# Antibody edits against the Robiginitomaculum toxin, one step at a time

The target is a toxin from Robiginitomaculum sp. (possibly one domain of it): MVLNLKISDYAKSQIKGIADYGRKHWGELQSDEYVNDLFGVLEMLQQYPNAGRLFEYDWAHFVNEKIYLFPNNSHQIFYLVSENAVEIIAIGGSWQLPENVLP

The starting design is an antibody Fv, heavy chain then light chain, each numbered sequentially as shown: VH: EVQLQQSGAELVKPGASVKLSCTASGFTITDYSMHWVKQRPEKGLEWIGRIILEFDVAKYDPKFQDKATITADTSSNTAYLQLSSLTSEDTAVYYCAGITSGDSNYWGQGTTLTVSS VL: DIQMTQSPASLSASVGETVTITCRASGNINNWLAWYQQKQGKSPQLLVYNANNLADGVPSRFSGSGSGTQYSLKINSLQPEDFGSYYCQHYTYRGATFGGGTKLEIK

In silico complex, binder last:
Amino acid sequence: MVLNLKISDYAKSQIKGIADYGRKHWGELQSDEYVNDLFGVLEMLQQYPNAGRLFEYDWAHFVNEKIYLFPNNSHQIFYLVSENAVEIIAIGGSWQLPENVLP
Amino acid sequence: EVQLQQSGAELVKPGASVKLSCTASGFTITDYSMHWVKQRPEKGLEWIGRIILEFDVAKYDPKFQDKATITADTSSNTAYLQLSSLTSEDTAVYYCAGITSGDSNYWGQGTTLTVSS
Amino acid sequence: DIQMTQSPASLSASVGETVTITCRASGNINNWLAWYQQKQGKSPQLLVYNANNLADGVPSRFSGSGSGTQYSLKINSLQPEDFGSYYCQHYTYRGATFGGGTKLEIK
């Protein structure tokens, strides 16, 4: 069963930042390929929502929720899983601490 | 009150280019992918490509990569389809569609393109 | 690079009958499949998404089923307004492919 994909406004702004950085430093073609590959990973999470690992720390904006974490190339993807959807709540660099990526 | 409004019919000569537009109203299009679909009477529906409007990121079916260019203007909620080096094979109705993986699928009314000498 | 094979290409049926249209994918598409209805001279309209979810406003006589590479659209108790063409579509954020279509004619 494939879950619906939801992307928070916070995560959307982070994706915009990734795309803008890529266009500025690598050009539109390379940036487009990277962003399309990122959405490919989100597609995989819709099919396999448990592919990420549980983020073991309580987080103020998500009290009583299980946050999942999946690495993707140089980025990490934070998401929630419900009966009907995978919700992307944050995306950041793999080198960043979660508190600098999560809202 | 959600609508996708497409530009009007076009009659163009072989070898020319044309740019078709598709404007959304009544919703924030950044939550959707904007798709372009070709329909010739005997060929059914053919997917051309899509743009993720908020991020201006496009992807194409390989057979349209050298024919079509999809762009967007997020400030006007408008997607564009440009077709180059037109031939009689490009004569068709072209639809835009706002497609999401969840629950909503909006289609424009179609734009008829006729390529004729 | 998924190809969709839709059958039958055309179908005639009487009002009140039950019909089934099928789509076969060249590889596993994991229920990432939609069904569309297109009446003559009109835009396509979504009937089913994610293989078995009925779109808003679509009559309950329509239903989608299947998994893996095999999918079906069933129309119970066919009505005169169901005349038209039907298309399956495999879709992802990375691309989409339509089936060849089925023309449904009401006797």

Nobody has measured any of this: the structures and the binding outcomes alike are computed, and any of them may be wrong.

## W32F in the light chain

The reference, meaning the best design so far, is the starting design. Light Trp32 sits in CDR-L1 and packs against the target's Val2, Glu43 and Gln46. This edit swaps it for phenylalanine, a smaller aromatic.

With W32F in place, predicted binding to the target is weaker than for the reference, so Trp32 stays. The model doesn't settle on a placement for Phe32, so its contacts can't be read. A plausible reason is size: phenylalanine has less surface to cover the same patch.

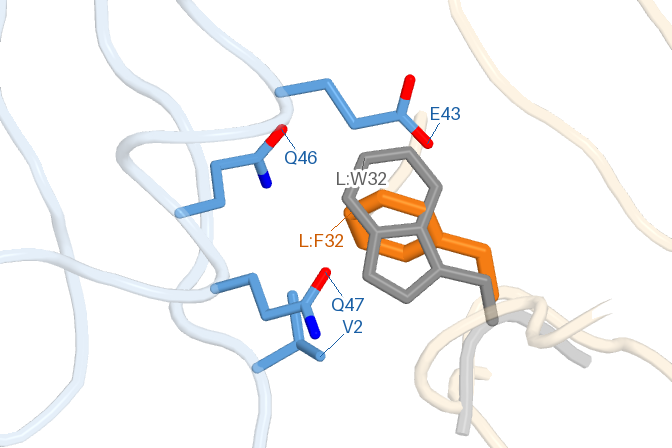
Light W32F, with the old side chain in gray, the new one in orange and the target's Val2, Glu43, Gln46 and Gln47 in blue. Here and below, any dashes link polar atoms that lie close in one sampled model; the discussion ignores those that don't recur across predictions.

## E54K in the heavy chain

Heavy Glu54, in CDR-H2, lies against the target's Lys12. The edit replaces its negative charge with a positive one.

Carrying E54K, the binder is predicted to be impaired in binding relative to the reference, and Glu54 is kept. No trustworthy position emerges for Lys54. Charge offers a likely explanation, since a lysine here would face another lysine.

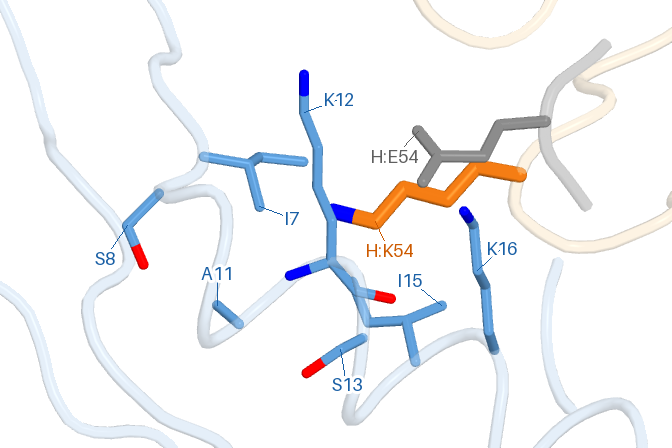
Heavy E54K laid onto the earlier design's pose, with target residues including Lys12, Ile15 and Lys16.

## V57N in the heavy chain

Heavy Val57, also in CDR-H2, packs on the target's Asp32 and Val35. Asparagine is of similar size but polar.

Per the model, V57N probably lowers affinity for the target, and the reference keeps Val57. Where Asn57 would sit is left unclear. The loss may come from giving up a greasy side chain next to Val35.

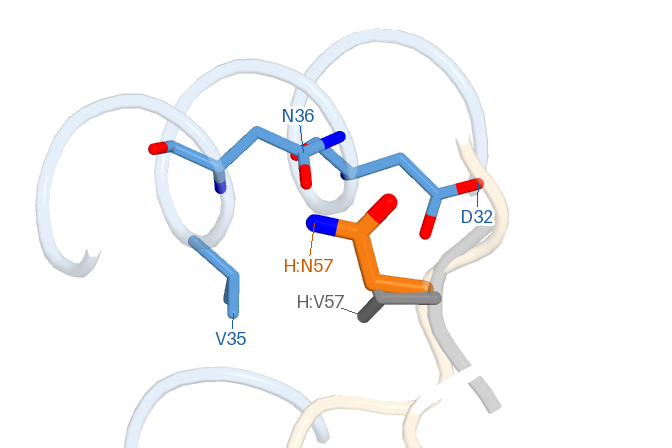
Heavy V57N laid onto the earlier design's pose, near the target's Asp32, Val35 and Asn36.

## F55L in the heavy chain

Heavy Phe55 is in CDR-H2, where its ring packs on the target's Lys12, Ile15, Lys16 and Phe39. Its backbone also hydrogen-bonds to Arg23. Leucine keeps the greasy character but drops the ring.

Against the reference, F55L likely loses on binding, so Phe55 remains. The model gives no dependable view of Leu55. Leucine is smaller and not aromatic, so it probably fills this site less well.

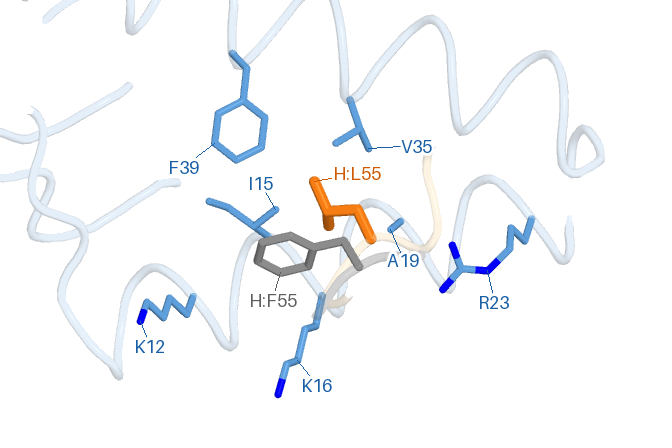
Heavy F55L laid onto the earlier design's pose, with target residues including Lys12, Ile15, Lys16 and Phe39.

## F55S in the heavy chain

The same phenylalanine, with the same contacts, now becomes serine, which is small and polar.

F55S seems to diminish affinity, by the model's estimate, and it is not carried forward. Ser55 can't be placed with any certainty. The inference is simple: serine has too little greasy surface to stand in for the ring beside Ile15 and Phe39.

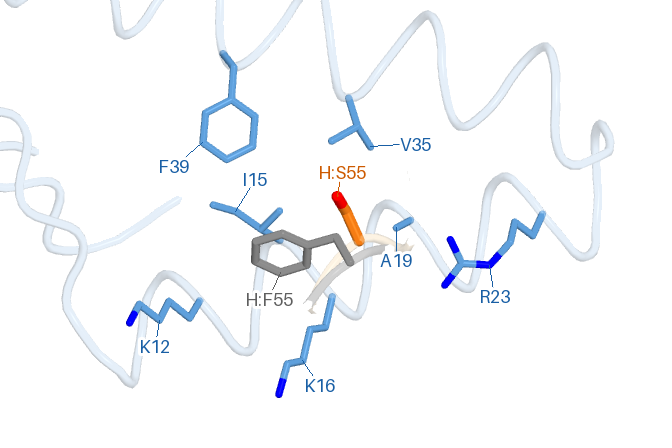
Heavy F55S laid onto the earlier design's pose, with target residues including Lys12, Ile15, Lys16 and Phe39.

## F55D in the heavy chain

This edit puts aspartate at position 55. The idea is worth a guess, because two of the target residues Phe55 touches, Lys12 and Lys16, are positively charged.

With F55D, the binder likely ranks below the reference, and Phe55 stays once more. The modelled position of Asp55 is too uncertain to interpret. Any attraction to the lysines apparently doesn't make up for losing the hydrophobic ring.

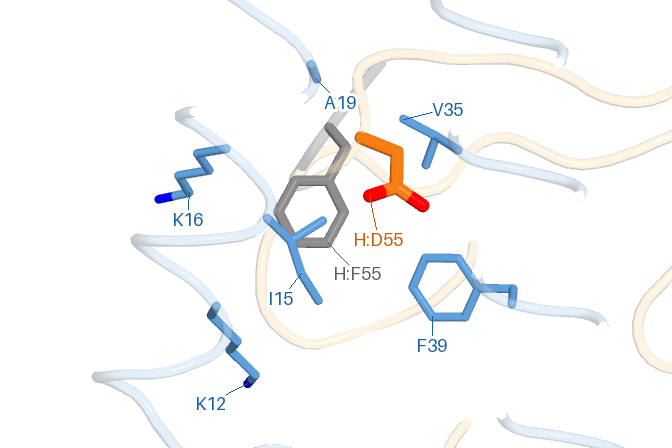
Heavy F55D laid onto the earlier design's pose, with target residues including Lys12, Ile15, Lys16 and Phe39.

## R50Y in the heavy chain

Heavy Arg50, in CDR-H2, hydrogen-bonds to the target's Asn36. Tyrosine can also hydrogen-bond, but it is aromatic and uncharged.

With R50Y in place, binding to the target is predicted to be weaker than for the reference, which retains Arg50. Tyr50 has no reliable placement, so the contacts don't explain the drop. Perhaps the bulky ring simply doesn't suit a spot shaped around arginine.

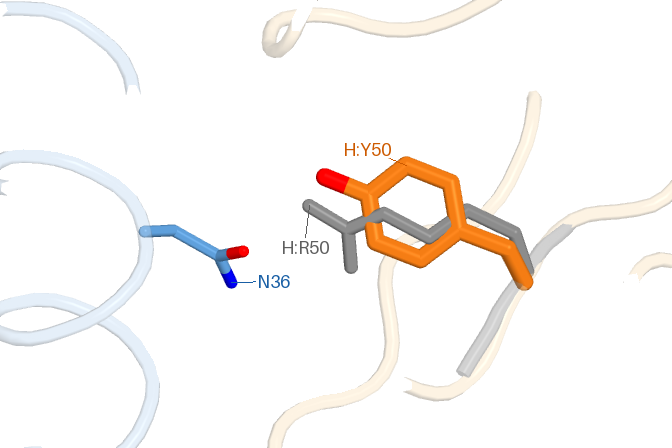
Heavy R50Y laid onto the earlier design's pose, near the target's Asn36.

## G102K in the heavy chain

Heavy Gly102 is in CDR-H3 and makes only marginal contact with the target's Asn4. The edit adds a long, charged side chain where there was none.

Carrying G102K, the binder comes out impaired in predicted binding relative to the reference, so the glycine is kept. Lys102 isn't confidently positioned, and no contact accounts for the result. Crowding from the added bulk is one possibility.

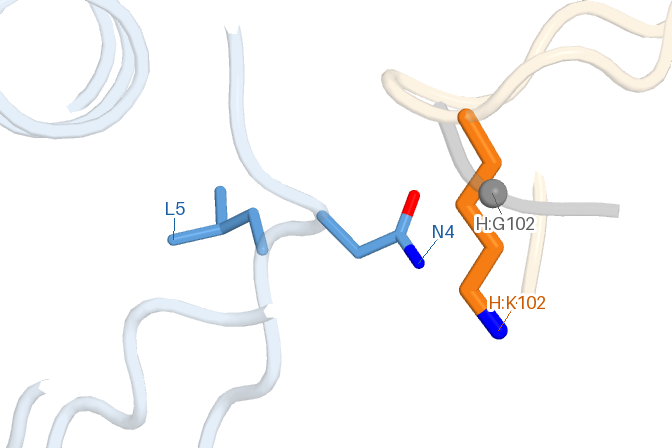
Heavy G102K, near the target's Asn4 and Leu5.

## D56L in the heavy chain

Heavy Asp56, in CDR-H2, sits close to the target's Glu28, and both are negatively charged. Leucine carries no charge.

Per the model, D56L probably boosts affinity for the target. It is carried forward, and the reference now has Leu56. The backbone of Leu56 hydrogen-bonds to Arg23, while light Arg94 no longer packs on Gly40. Relief from the like charges near Glu28 is the likeliest reason.

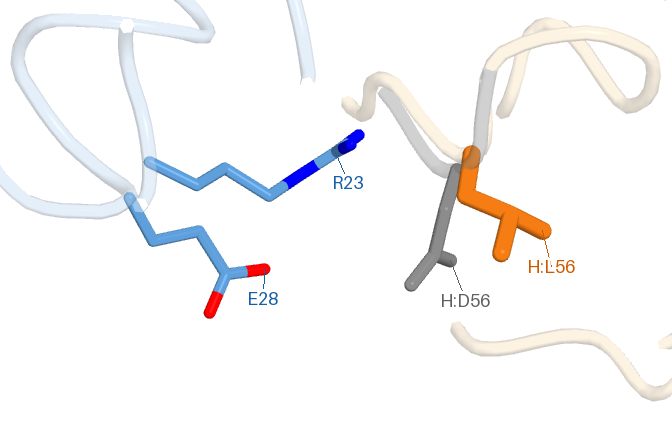
Heavy D56L, near the target's Arg23 and Glu28.

## K59H in the heavy chain

Heavy Lys59, at the far end of the same CDR-H2 stretch, packs on the target's Asn36. Histidine is shorter.

Against the reference, K59H likely loses on binding, and Lys59 stays. His59 just grazes Asn36, and the backbone hydrogen bond from Leu56 to Arg23 disappears as well. The shorter side chain may cover Asn36 less well.

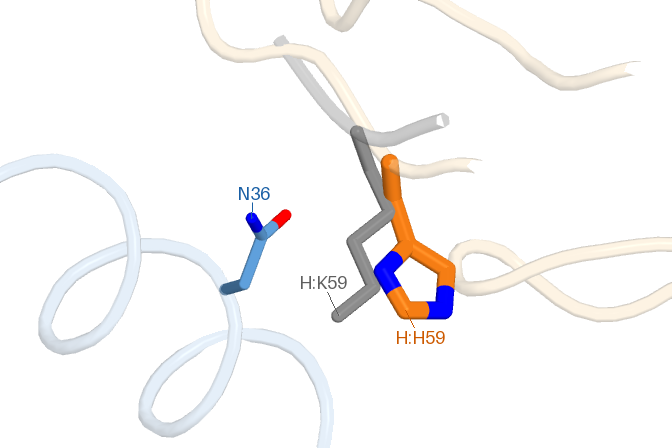
Heavy K59H, near the target's Asn36.

## F55L in the heavy chain, revisited

This edit was tried earlier, when position 56 was still aspartate. Now it is tested beside Leu56. Phe55 has the same contacts as before: Lys12, Ile15, Lys16 and Phe39 through its side chain, and Arg23 through its backbone.

F55L seems to diminish affinity, and here the predicted drop is large. Phe55 is retained. Leu55 again lacks a pose worth reading. The smaller, non-aromatic side chain remains the likely cause, though the contacts don't show why the penalty is so big this time.

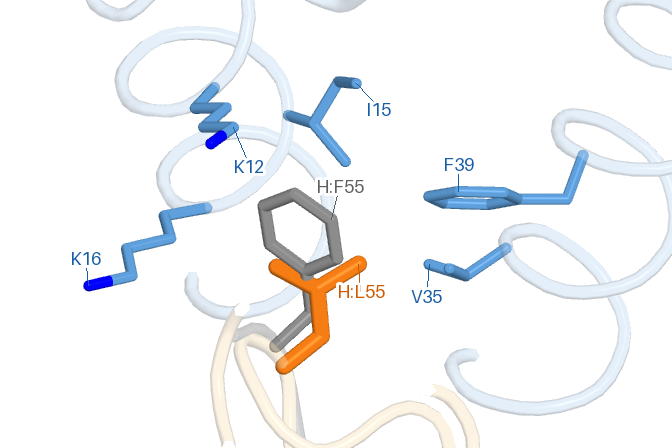
Heavy F55L in the Leu56 design, with target residues including Lys12, Ile15, Lys16 and Phe39.

## W32K in the light chain

Back to light position 32. In the current reference, Trp32 packs on the target's Val2, Glu43, Gln46 and Gln47. Lysine trades that aromatic surface for a flexible, positively charged chain.

With W32K, the binder likely ranks above the reference, so Lys32 is carried forward. Its contacts look thin, just a light brush against Val2 and Gln46, and they don't explain the gain. A positive charge in the neighborhood of Glu43 may help.

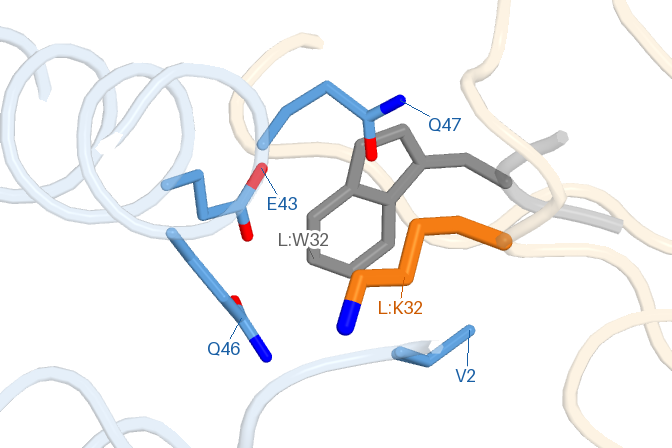
Light W32K, near the target's Val2, Glu43, Gln46 and Gln47.

## N30I in the light chain

Light Asn30, in CDR-L1, packs on the target's Gln47. Isoleucine is greasy instead of polar.

With N30I in place, binding to the target is predicted to be stronger than for the reference, and Ile30 joins it. Ile30 packs on Val2 as well as Gln47, and light Tyr93 gains contact with Glu43. Hydrophobic contact with Val2 probably contributes.

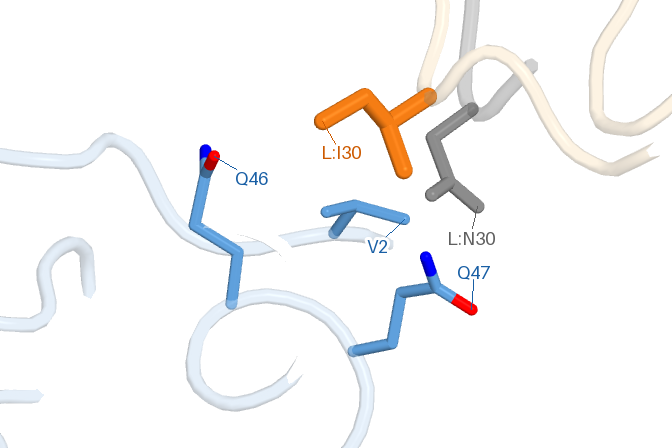
Light N30I, with the old binder laid onto the new pose, near the target's Val2, Gln46 and Gln47.

## A58R in the heavy chain

Heavy Ala58, in CDR-H2, hydrogen-bonds through its backbone to the target's Asp32 and Asn36. Its small side chain adds little. Arginine brings length and a positive charge.

Carrying A58R, the binder is improved in predicted binding relative to the reference, and Arg58 is carried forward. It forms a salt bridge with Glu28 and keeps both backbone hydrogen bonds. Leu56 now packs on Arg23, light Lys32 on Glu43 and light Tyr93 on Gly40, while heavy Glu54 loses a salt bridge with Lys12. The opposite charge facing Glu28 is the likely driver.

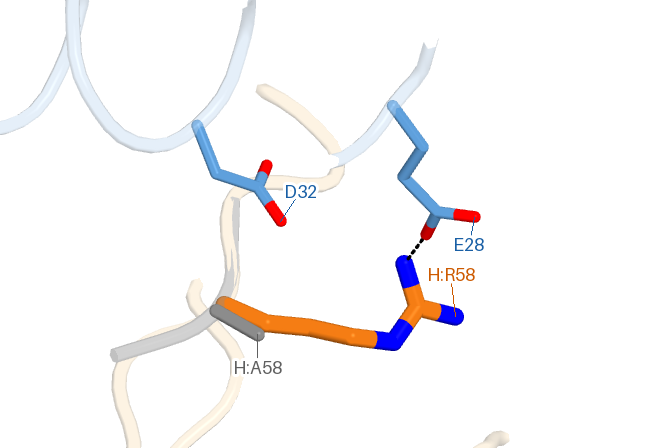
Heavy A58R, near the target's Glu28 and Asp32.

## I30H in the light chain

Light Ile30 now packs on the target's Val2, Glu43 and Gln47. Histidine would bring polarity back to this position.

Per the model, I30H probably lowers affinity for the target, so Ile30 stays. His30 gains a hydrogen bond to Gln47 and still packs on it, but contact with Val2 and Glu43 is gone, and so is Lys32's packing on Glu43. The hydrogen bond seems a poor trade for the lost hydrophobic contact.

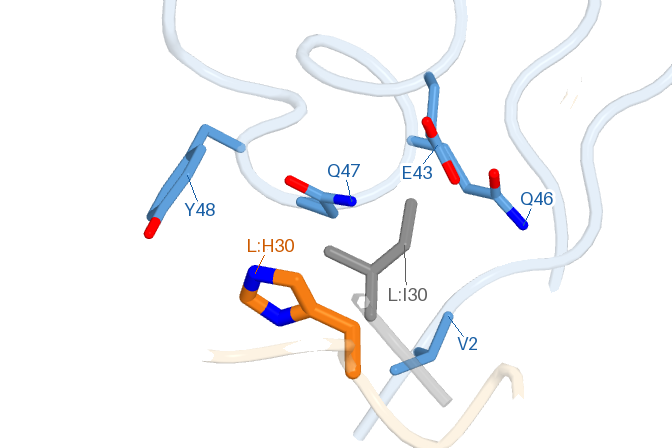
Light I30H, with target residues including Val2, Glu43, Gln46 and Gln47.

## T92R in the light chain

Light Thr92, in CDR-L3, only skims the target's Glu43. Arginine offers that residue an opposite charge.

Against the reference, T92R likely ties on binding, and the reference keeps Thr92. Arg92 does form a salt bridge with Glu43, and light Arg94 now packs on Phe39. However, light Tyr93 loses its packing on both Phe39 and Glu43, which may cancel the benefit.

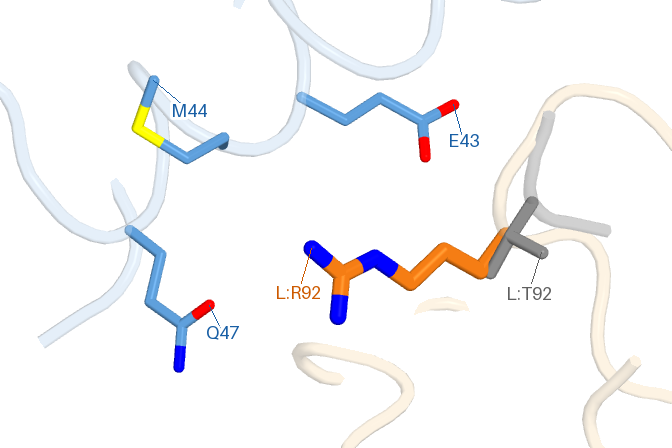
Light T92R, near the target's Glu43, Met44 and Gln47.

## L56Y in the heavy chain

Heavy Leu56 packs on the target's Arg23 and hydrogen-bonds to it through its backbone. Tyrosine is larger and aromatic, but also uncharged.

L56Y seems to leave affinity intact, as far as the model can tell, and Leu56 remains in the reference. Tyr56 keeps the backbone hydrogen bond but not the side-chain packing. Both residues avoid a negative charge near Glu28, which may be what matters most here.

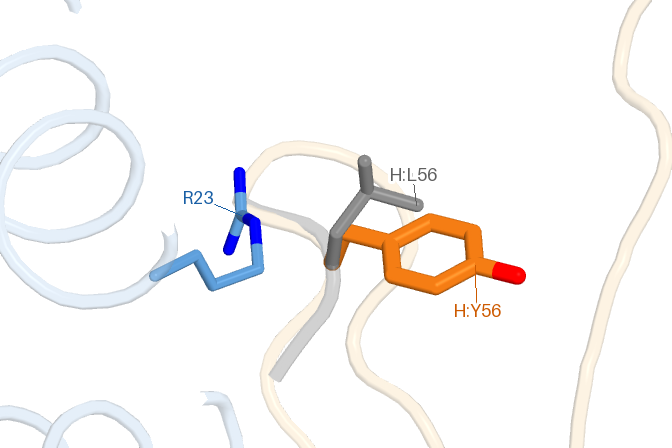
Heavy L56Y, near the target's Arg23.

## The final design

The best design carries D56L and A58R in the heavy chain and W32K and N30I in the light chain. Its predicted binding is far better than the starting design's: VH: EVQLQQSGAELVKPGASVKLSCTASGFTITDYSMHWVKQRPEKGLEWIGRIILEFLVRKYDPKFQDKATITADTSSNTAYLQLSSLTSEDTAVYYCAGITSGDSNYWGQGTTLTVSS VL: DIQMTQSPASLSASVGETVTITCRASGNIINKLAWYQQKQGKSPQLLVYNANNLADGVPSRFSGSGSGTQYSLKINSLQPEDFGSYYCQHYTYRGATFGGGTKLEIK

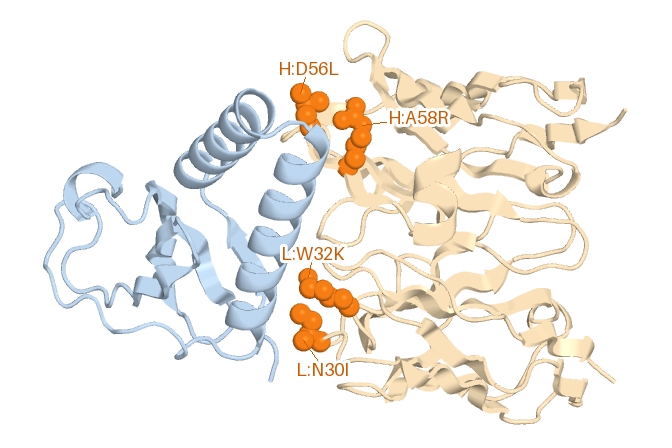
The whole final complex, with the target in pale blue, the binder in pale orange and the side chains that differ from the start as orange spheres.

## What this target wants from a binder

The predictions favor a heavy chain that does most of its work through CDR-H2. Position 55 wants phenylalanine: leucine, serine and aspartate all fare worse, so neither a smaller greasy residue nor a charge replaces the ring over Ile15 and Phe39. Position 57 favors valine over asparagine beside Val35.

Charge matters around Glu28. An uncharged residue at heavy 56 is preferred to aspartate, with leucine and tyrosine about equal, and arginine at 58 can pair with Glu28. At heavy 54, avoid lysine near Lys12. Keep Arg50 and Lys59 by Asn36, bearing in mind that only one replacement was tried at each. The same limit applies to Gly102, where adding a lysine is predicted to hurt.

On the light chain, position 30 favors greasy isoleucine by Val2 over asparagine or histidine. Position 32 favors lysine near Glu43 and Gln46, although the reason is less certain, and phenylalanine was tested only in the starting design. A second positive charge toward Glu43, from position 92, brings no predicted gain, so a new salt bridge is worth little if it costs Tyr93 its packing.